# Nanobody mutations at the interface with SphR

The target is the alkaline phosphatase synthesis transcriptional regulatory protein SphR from Bacillota, or possibly one domain of it: MVEDSFNYPVLKHGKLVIDLKCRRVTIDDKKIDLSTREFNLLYFLVKHPGWVFTYDELYRFVWGEEPVNCKNSVMCCISQVRKKIELNSRYPKYIHTVRDIGYKFELLPGE

The starting binder is a 120-residue nanobody (VHH): QVQLVESGGGVVQPGRSLRLSCAASGFKSDSFPMGWYRQAPGKQRELVAMISSNGSYTNYADSVKGRFTISRDNSKNTMYLQMNSLKPEDTAVYYCAKPEIYGGILDIYWGQGTQVTVSS

This is the structural model for those sequences.
């Protein structure tokens, strides 16, 4: 039995919980209301902990379109997700900016 | 159809080197970032290294920084992991991986894995 298929419905990283089947996100058991695109972006990042994705790659994978002038769209969506899941978006716990490249998900020690 | 086939694993003494290869087929590899994961017995699969689609950006787990080097040759549809100064704690099955293209349920495609064993 492949572990991914058995544990696929729920991802947990510290207080962050993502239930893919229900498309439900909670932090410390409080529901976080995300748009469809915000959920897809968050889920994609959390499914690949430690990966750095470029702006173009995130746009291609999450928007499903070829990236043309897409940096602002990706940045805006990340900003909305951070406002909803981070205590302080200047000092993020979950979604980290890699300057001039893109973003990664990583829960640092101490969460 | 998509395939990722790892090779180059084996048994080596501590301090020695191995080079893993991941031959990719069924997709345009230059459109995807790719990575190496490893899974030691009884442990979760962990990201070891990743490389961007054009090869310009790489990232490594702290435990392998300075010892491992990821690279790719898009003309050969192949990714590599050069593993120097191997330690017993590097013993694991190593998997080549890529993201799926879609907004679906499972976002990682895995190869079959290649065993690396570091022992005296």
């Amino acid at each position: 039995m492949v572990e991914d298929s058995f544990n696929y419905p729920v991802l947990k990283h510290g207080k962050l919980v993502i239930d893919l089947k229900c498309r439900r996100v909670t932090i410390d058991d409080k529901k976080i209301d995300l748009s469809t695109r915000e959920f897809n972006l968050l889920y994609f990042l959390v499914k690949h902990p430690g990966w750095v994705f470029t702006y173009d790659e995130l746009y291609r994978f999450v928007w499903g379109e070829e990236p043309v002038n897409c940096k602002n769209s990706v940045m805006c969506c990340i900003s909305q997700v951070r406002k909803k899941i981070e205590l302080n978006s200047r000092y993020p716990k979950y979604i980290h900016t890699v300057r001039d490249i893109g973003y990664k998900f990583e829960l640092l020690p101490g969460e | 159809q998509v395939q990722l086939v790892e090779s180059g694993g084996g048994v080596v003494q501590p301090g020695r080197s191995l080079r893993l290869s991941c031959a990719a087929s069924g997709f345009k590899s230059d459109s995807f970032p790719m990575g190496w994961y490893r899974q030691a017995p009884g442990k979760q699969r962990e990201l070891v290294a990743m490389i961007s689609s054009n090869g310009s950006y790489t990232n490594y787990a702290d435990s392998v920084k300075g010892r491992f080097t990821i690279s790719r040759d898009n003309s050969k549809n192949t990714m590599y992991l050069q593993m120097n100064s191997l330690k017993p704690e590097d013993t694991a099955v190593y998997y080549c991986a890529k993201p799926e293209i879609y907004g679906g349920i499972l976002d990682i495609y895995w190869g079959q894995g290649t065993q690396v064993t570091v022992s005296s």

The site centers on the target's loop from His48 to Thr54, which includes the aromatic residues Trp51 and Phe53. Nearby target helices supply Phe44, Glu57 and Phe61. The nanobody meets this largely hydrophobic surface with all three binding loops (CDR1, CDR2 and CDR3) and part of its framework.

Every structure and outcome here is computed, so the rankings reflect predicted interface scores and no measured affinity. Each design is made from the running best and compared with it. Numbering is sequential along each chain and follows no antibody scheme.

## Pro33→Ile

What does Pro33→Ile in CDR1 do? It is predicted to diminish binding greatly. Proline rests against the target's Trp51, Phe53, Glu57 and Phe61, whereas the isoleucine design cannot be placed reliably. A compact ring probably fits among these aromatics in a way that a branched chain cannot.

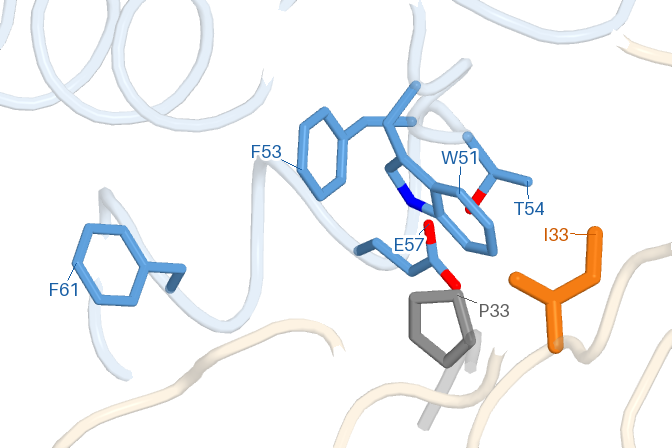
Pro33→Ile, with the old side chain in gray, the new one in orange and target residues including Trp51, Phe53, Glu57 and Phe61 in blue. Here and below, any dashes link polar atoms that lie close in one sampled model; the text follows the consensus of the predictions, so the two can differ.

## Pro99→Leu

How does Pro99→Leu in CDR3 fare? This design ranks far lower. Pro99 touches the target's Phe44, Trp51, Phe53 and Phe61, and no dependable binding mode emerges with leucine. Both residues are hydrophobic, so proline's shape or backbone restraint seems to matter.

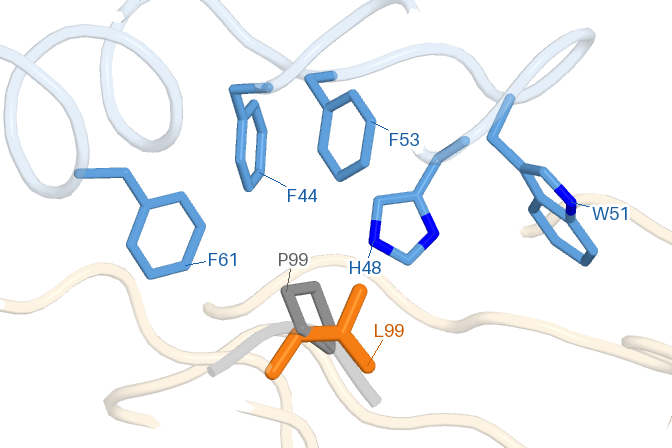
Pro99→Leu beside the target's Phe44, His48, Trp51, Phe53 and Phe61.

## Tyr57→Arg

What follows from Tyr57→Arg in CDR2? The design is predicted to bind far worse. Tyrosine covers the target's Val52, Val98 and Ile101, while arginine leaves the nanobody's placement uncertain. A flexible, charged chain is probably a poor partner for this aliphatic patch.

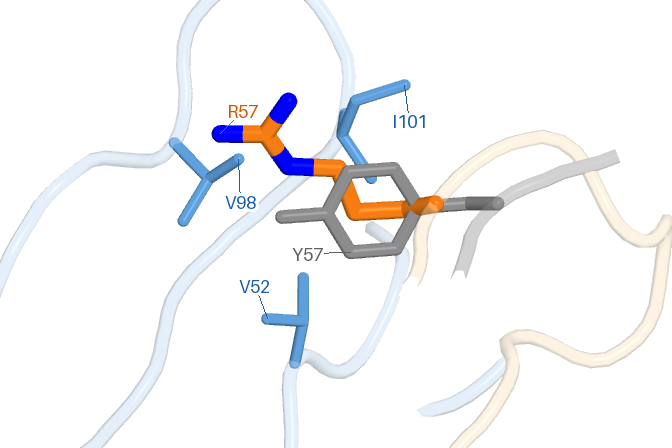
Tyr57→Arg near the target's Val52, Val98 and Ile101.

## Ile105→Val

Where does Ile105→Val in CDR3 rank? It ranks higher and replaces the starting design as the running best. Isoleucine leans on the target's Tyr8, but valine, one carbon smaller, has no consistent partner. The contacts do not explain the gain.

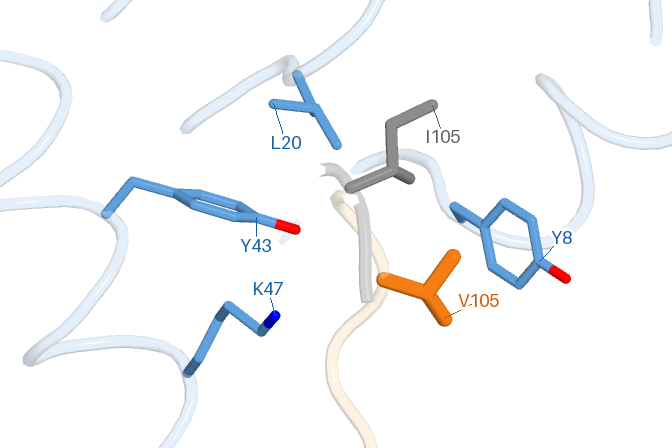
Ile105→Val with the target's Tyr8, Leu20, Tyr43 and Lys47.

## Ser52→Thr

What is the effect of Ser52→Thr in CDR2? It is predicted to boost binding and is carried forward with Val105. Serine only grazes the target's Thr54 and Glu57, whereas threonine settles against Thr54. Its extra methyl group may fill a small gap while the hydroxyl is retained.

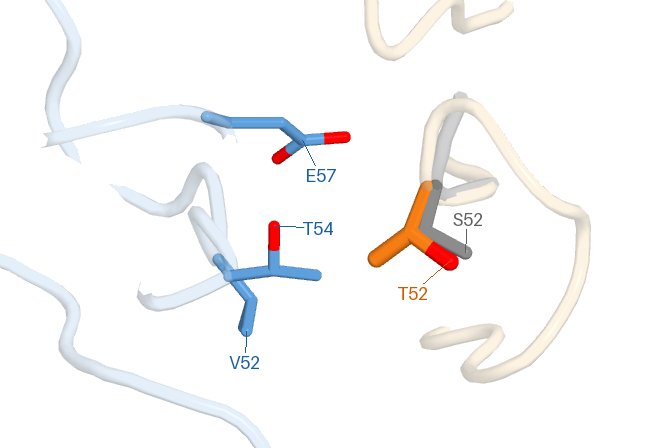
Ser52→Thr next to the target's Val52, Thr54 and Glu57.

## Pro33→Ile + Asp107→Asn

How do Pro33→Ile in CDR1 and Asp107→Asn in CDR3 fare together? The pair is far inferior by the score. The nanobody adopts a different pose, in which Ile33 keeps the target's Phe61 but loses Trp51, Phe53 and Glu57.

Asp107 lies against the target's Lys47 and makes a backbone hydrogen bond to its His48, while uncharged Asn107 holds no lasting contact. Pro33→Ile is already strongly unfavorable alone, so the share due to Asp107→Asn is unknown.

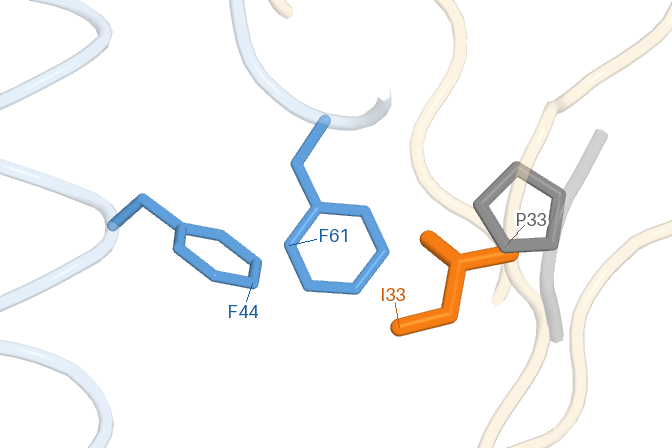
Pro33→Ile near the target's Phe44 and Phe61, with the old binder laid onto the new pose.

## Pro99→Tyr

What happens with Pro99→Tyr in CDR3? The mutation is predicted to be strongly deleterious. In the running best, proline touches the target's His48, Trp51 and Phe53. Tyrosine touches and hydrogen-bonds to the first two but gives up Phe53.

Elsewhere, binder Leu106 gains the target's Phe44, but binder Pro33 loses target Phe61, and binder Asp107 loses target Lys47 and His48. The new hydrogen bonds apparently cannot repay the disruption from a bulky ring.

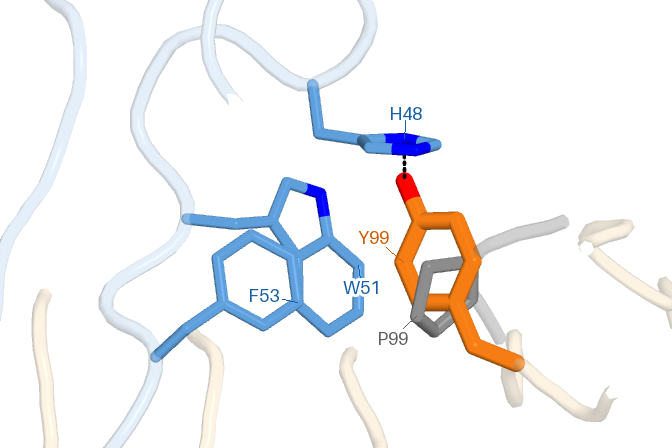
Pro99→Tyr with the target's His48, Trp51 and Phe53.

## Val105→Asp

How does Val105→Asp in CDR3 compare? It is predicted to be neutral, so valine stays. In the current running best, valine reaches the target's Asn7, while aspartate merely brushes Asn7, Tyr8 and Pro9. This position seems peripheral enough to accept a charge.

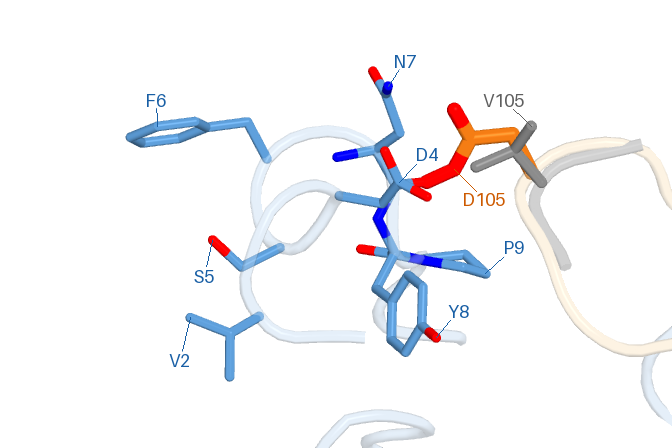
Val105→Asp beside the target's N-terminal stretch, including Asn7, Tyr8 and Pro9.

## Pro33→Trp

Where does Pro33→Trp in CDR1 rank? It comes out far lower. Proline's contacts with the target's Trp51, Phe53, Glu57 and Phe61 give way to a complex with no trustworthy arrangement. Aromatic neighbors might suit tryptophan chemically, but there is probably too little room.

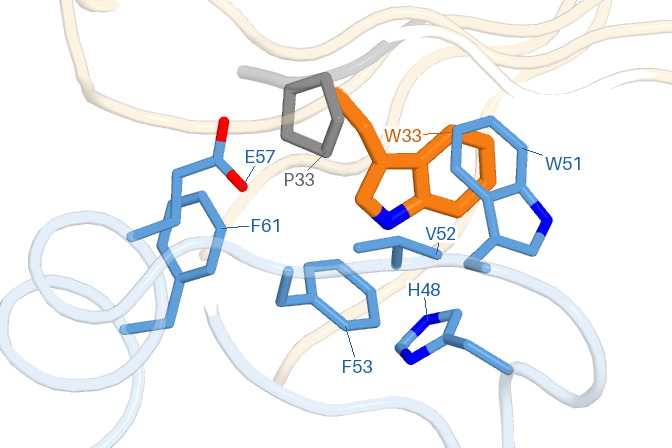
Pro33→Trp laid onto the earlier design's pose, near the target's Trp51, Phe53, Glu57 and Phe61.

## Pro33→Leu

What about Pro33→Leu in CDR1? This design is predicted to bind much worse. Proline nestles among the target's Trp51, Phe53, Glu57 and Phe61, but leucine yields no reliable pose. Together with isoleucine and tryptophan, it suggests that hydrophobic bulk cannot replace a close fit here.

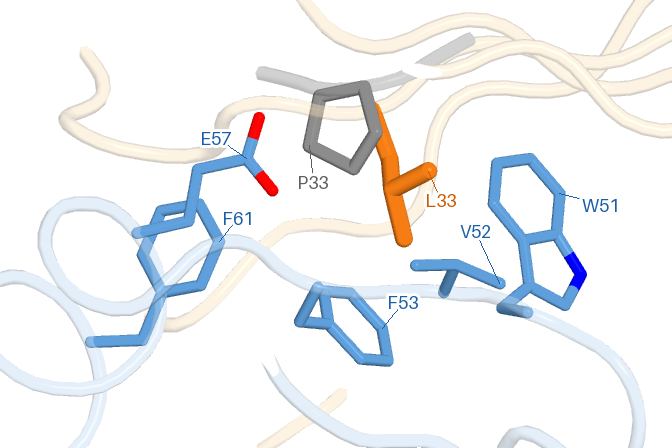
Pro33→Leu laid onto the earlier design's pose, beside the target's Trp51, Phe53, Glu57 and Phe61.

## Gly35→Phe

What does Gly35→Phe in CDR1 do? It is predicted to diminish binding sharply. Glycine scarcely reaches the target's Trp51, whereas phenylalanine meets its Phe53 in a shifted pose.

Binder Ser31, Tyr37 and Thr52 gain contacts with target Arg60, His48 and Glu57, respectively. However, binder Pro33 and Tyr37 both lose target Trp51, including Tyr37's hydrogen bond. The added ring seems to push the nanobody off this central tryptophan.

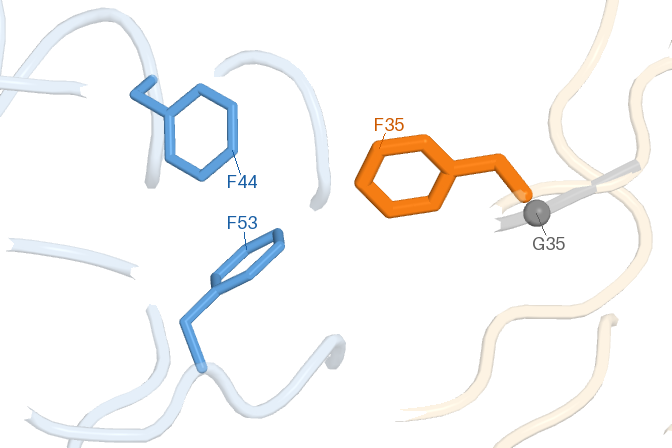
Gly35→Phe near the target's Phe44 and Phe53, with the old binder laid onto the new pose.

## Gly35→Val

How does Gly35→Val in CDR1 fare? It ranks about level, and glycine stays. Valine turns glycine's faint touch on the target's Trp51 into proper packing, but binder Pro33 and Leu47 lose that ring. Binder Pro99 and Leu106 gain target Phe44 and Tyr43, respectively, so gains and losses may cancel.

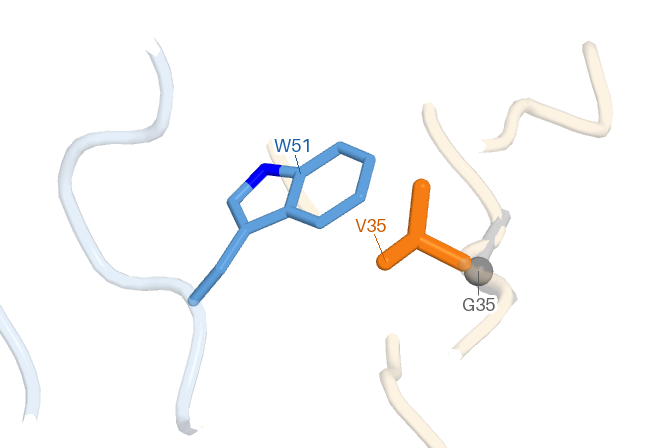
Gly35→Val beside the target's Trp51.

## Val105→Arg

What follows from Val105→Arg in CDR3? Predicted binding is essentially unchanged, and valine is retained. Its contact with the target's Asn7 is replaced by arginine's glancing approach to target Phe6. Tolerance of either charge suggests that this side chain can point into solvent.

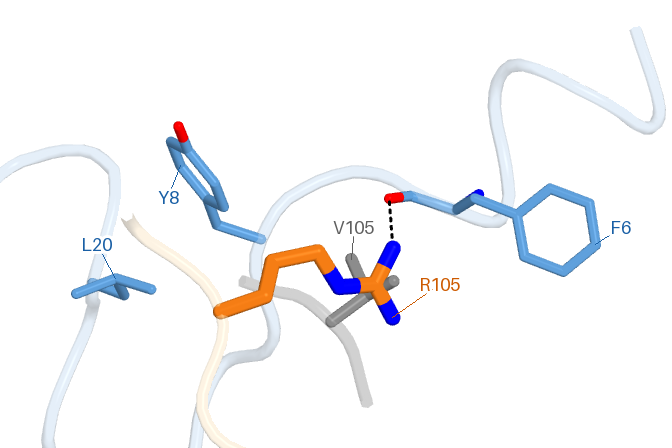
Val105→Arg near the target's Phe6, Tyr8 and Leu20, with the old binder laid onto the new pose.

## Thr52→Arg

How does Thr52→Arg in CDR2 compare? By the score, it is far inferior. Threonine sits against the target's Thr54, while the arginine design finds no convincing placement. A space that accepts serine and threonine is probably too tight for a long, charged chain.

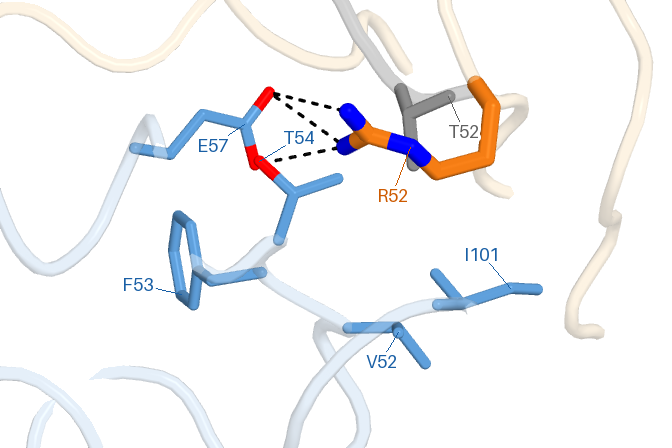
Thr52→Arg with the target's Val52, Phe53, Thr54, Glu57 and Ile101.

## Tyr102→Leu

What is the effect of Tyr102→Leu in CDR3? It is predicted to be neutral and is not kept. Neither side chain engages the target steadily, which may explain the tolerance. The binder's neighboring Ile101 loses the target's Phe44 and Phe61 without an evident net cost.

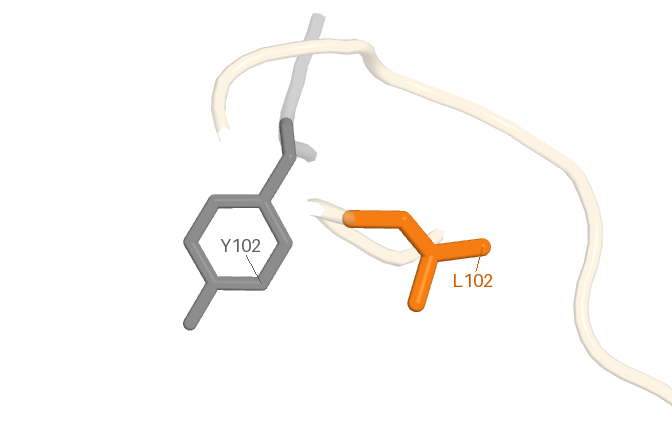
Tyr102→Leu, with the old binder laid onto the new pose and no target residue close enough to draw.

## Gly104→Gln + Leu106→Phe

What happens with Gly104→Gln + Leu106→Phe in CDR3? The design is superior by the score and becomes the running best. Beforehand, Gly104 and Leu106 make backbone hydrogen bonds to the target's Tyr43 and Lys47, respectively. Now Gln104 rests on target Asn40, while Phe106 lies against target Asn40, Tyr43 and Phe44 and makes a backbone hydrogen bond to Tyr43.

Binder Asp107 trades packing on target Lys47 for a salt bridge with it. Binder Pro99 gains target Phe44, and binder Ile108 loses target Trp51. Fuller coverage of the target helix plausibly explains the gain, though neither mutation can be credited alone.

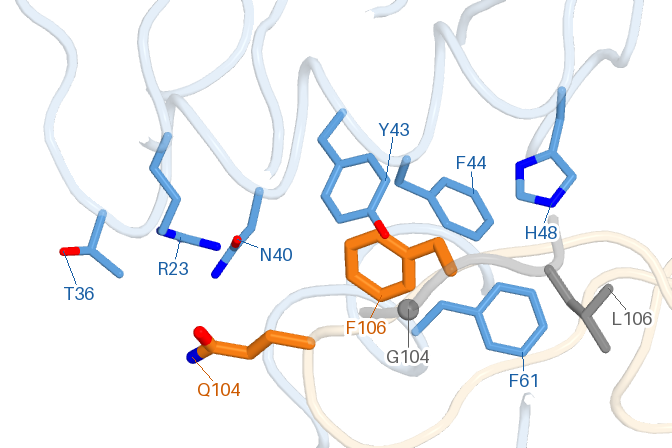
Gly104→Gln + Leu106→Phe near the target's Asn40, Tyr43 and Phe44, with the old binder laid onto the new pose.

## Tyr102→Glu + Phe106→Tyr

Where does Tyr102→Glu + Phe106→Tyr in CDR3 rank? It roughly ties the running best, and neither mutation is kept. Position 102 has no steady partner before or after. Tyr106 preserves phenylalanine's contacts with the target's Asn40, Tyr43 and Phe44 and adds Lys47, suggesting that either ring can serve.

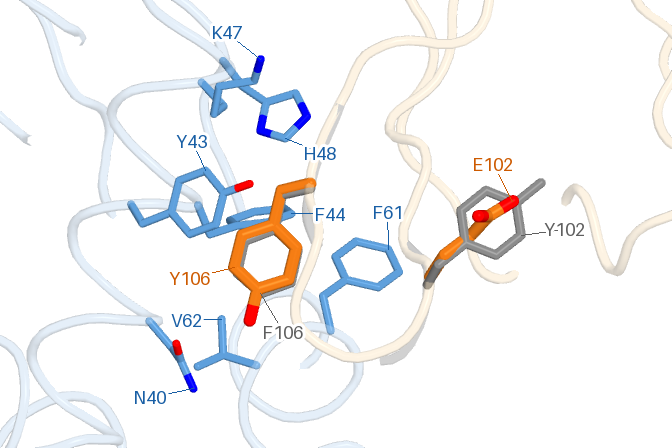
Tyr102→Glu + Phe106→Tyr with target residues including Asn40, Tyr43, Phe44 and Lys47.

## Pro33→Ser

What does Pro33→Ser in CDR1 do? The design is predicted to bind worse, so proline stays. Serine keeps the target's Trp51 and Phe53 and hydrogen-bonds to its Glu57 through both backbone and side chain. It loses target Phe61, however, and binder Ser31 loses target Arg60. A small residue seems to fit more easily than the larger replacements, but its polar bonds apparently fall short of proline's packing and rigidity.

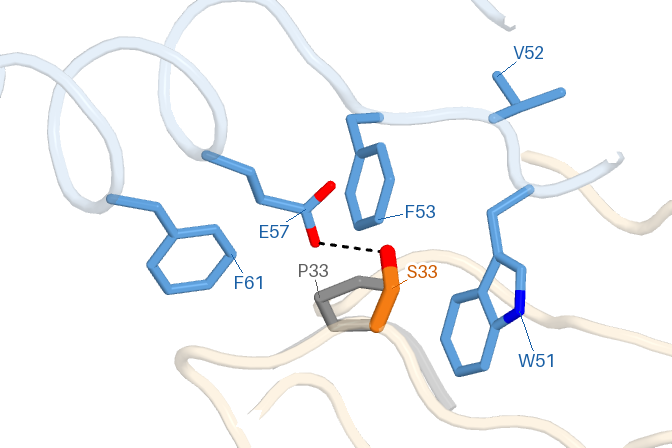
Pro33→Ser among the target's Trp51, Val52, Phe53, Glu57 and Phe61.

## Ser31→Tyr + Gln104→Thr

How do Ser31→Tyr in CDR1 and Gln104→Thr in CDR3 fare together? The pair is predicted to be neutral and is not adopted. Before and after, position 31 touches the target's Arg60 and position 104 its Asn40. Both seem permissive, although opposing effects could be cancelling.

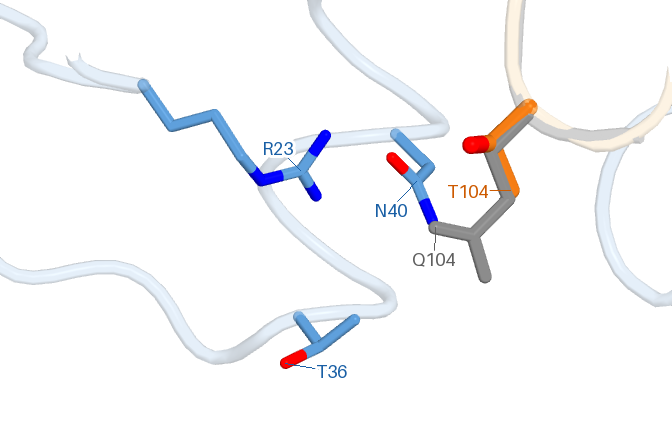
Gln104→Thr beside the target's Arg23, Thr36 and Asn40.

## The resulting design

The overall best design carries Ser52→Thr + Gly104→Gln + Ile105→Val + Leu106→Phe. It ranks far higher than the start, and its interface is predicted with confidence.

Its sequence is: QVQLVESGGGVVQPGRSLRLSCAASGFKSDSFPMGWYRQAPGKQRELVAMITSNGSYTNYADSVKGRFTISRDNSKNTMYLQMNSLKPEDTAVYYCAKPEIYGQVFDIYWGQGTQVTVSS

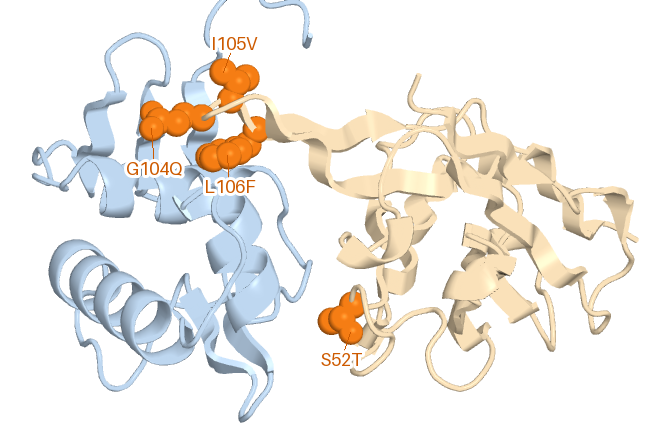
The whole final complex, with the target in pale blue, the binder in pale orange and the side chains that differ from the start as orange spheres.

## What this target wants from a binder

The predictions favor a compact fit around the target's Trp51, Phe53 and Phe61, with prolines at binder positions 33 and 99. No replacement tried at either position matches proline. The binder's Tyr37, Leu47 and Met50 also surround target Trp51, though no mutation tests them.

In CDR2, the predictions favor a small threonine at 52 against target Thr54 and the ring of Tyr57 over target Val52, Val98 and Ile101. Binder Ser53 and Asn59 add modelled hydrogen bonds to the target's Glu57 and Gly50 backbone, respectively.

In CDR3, they favor Gln104 together with an aromatic residue at 106 along the target's Asn40, Tyr43 and Phe44, with binder Asp107 paired to target Lys47. Binder positions 102 and 105 accept varied chemistry, including charge, although valine ranks above isoleucine at 105.

The predictions disfavor larger side chains at binder positions 33 and 99, phenylalanine at 35, and arginine at 52 or 57. Even added hydrogen bonds bring no net predicted benefit when packing on the target's aromatic center is lost.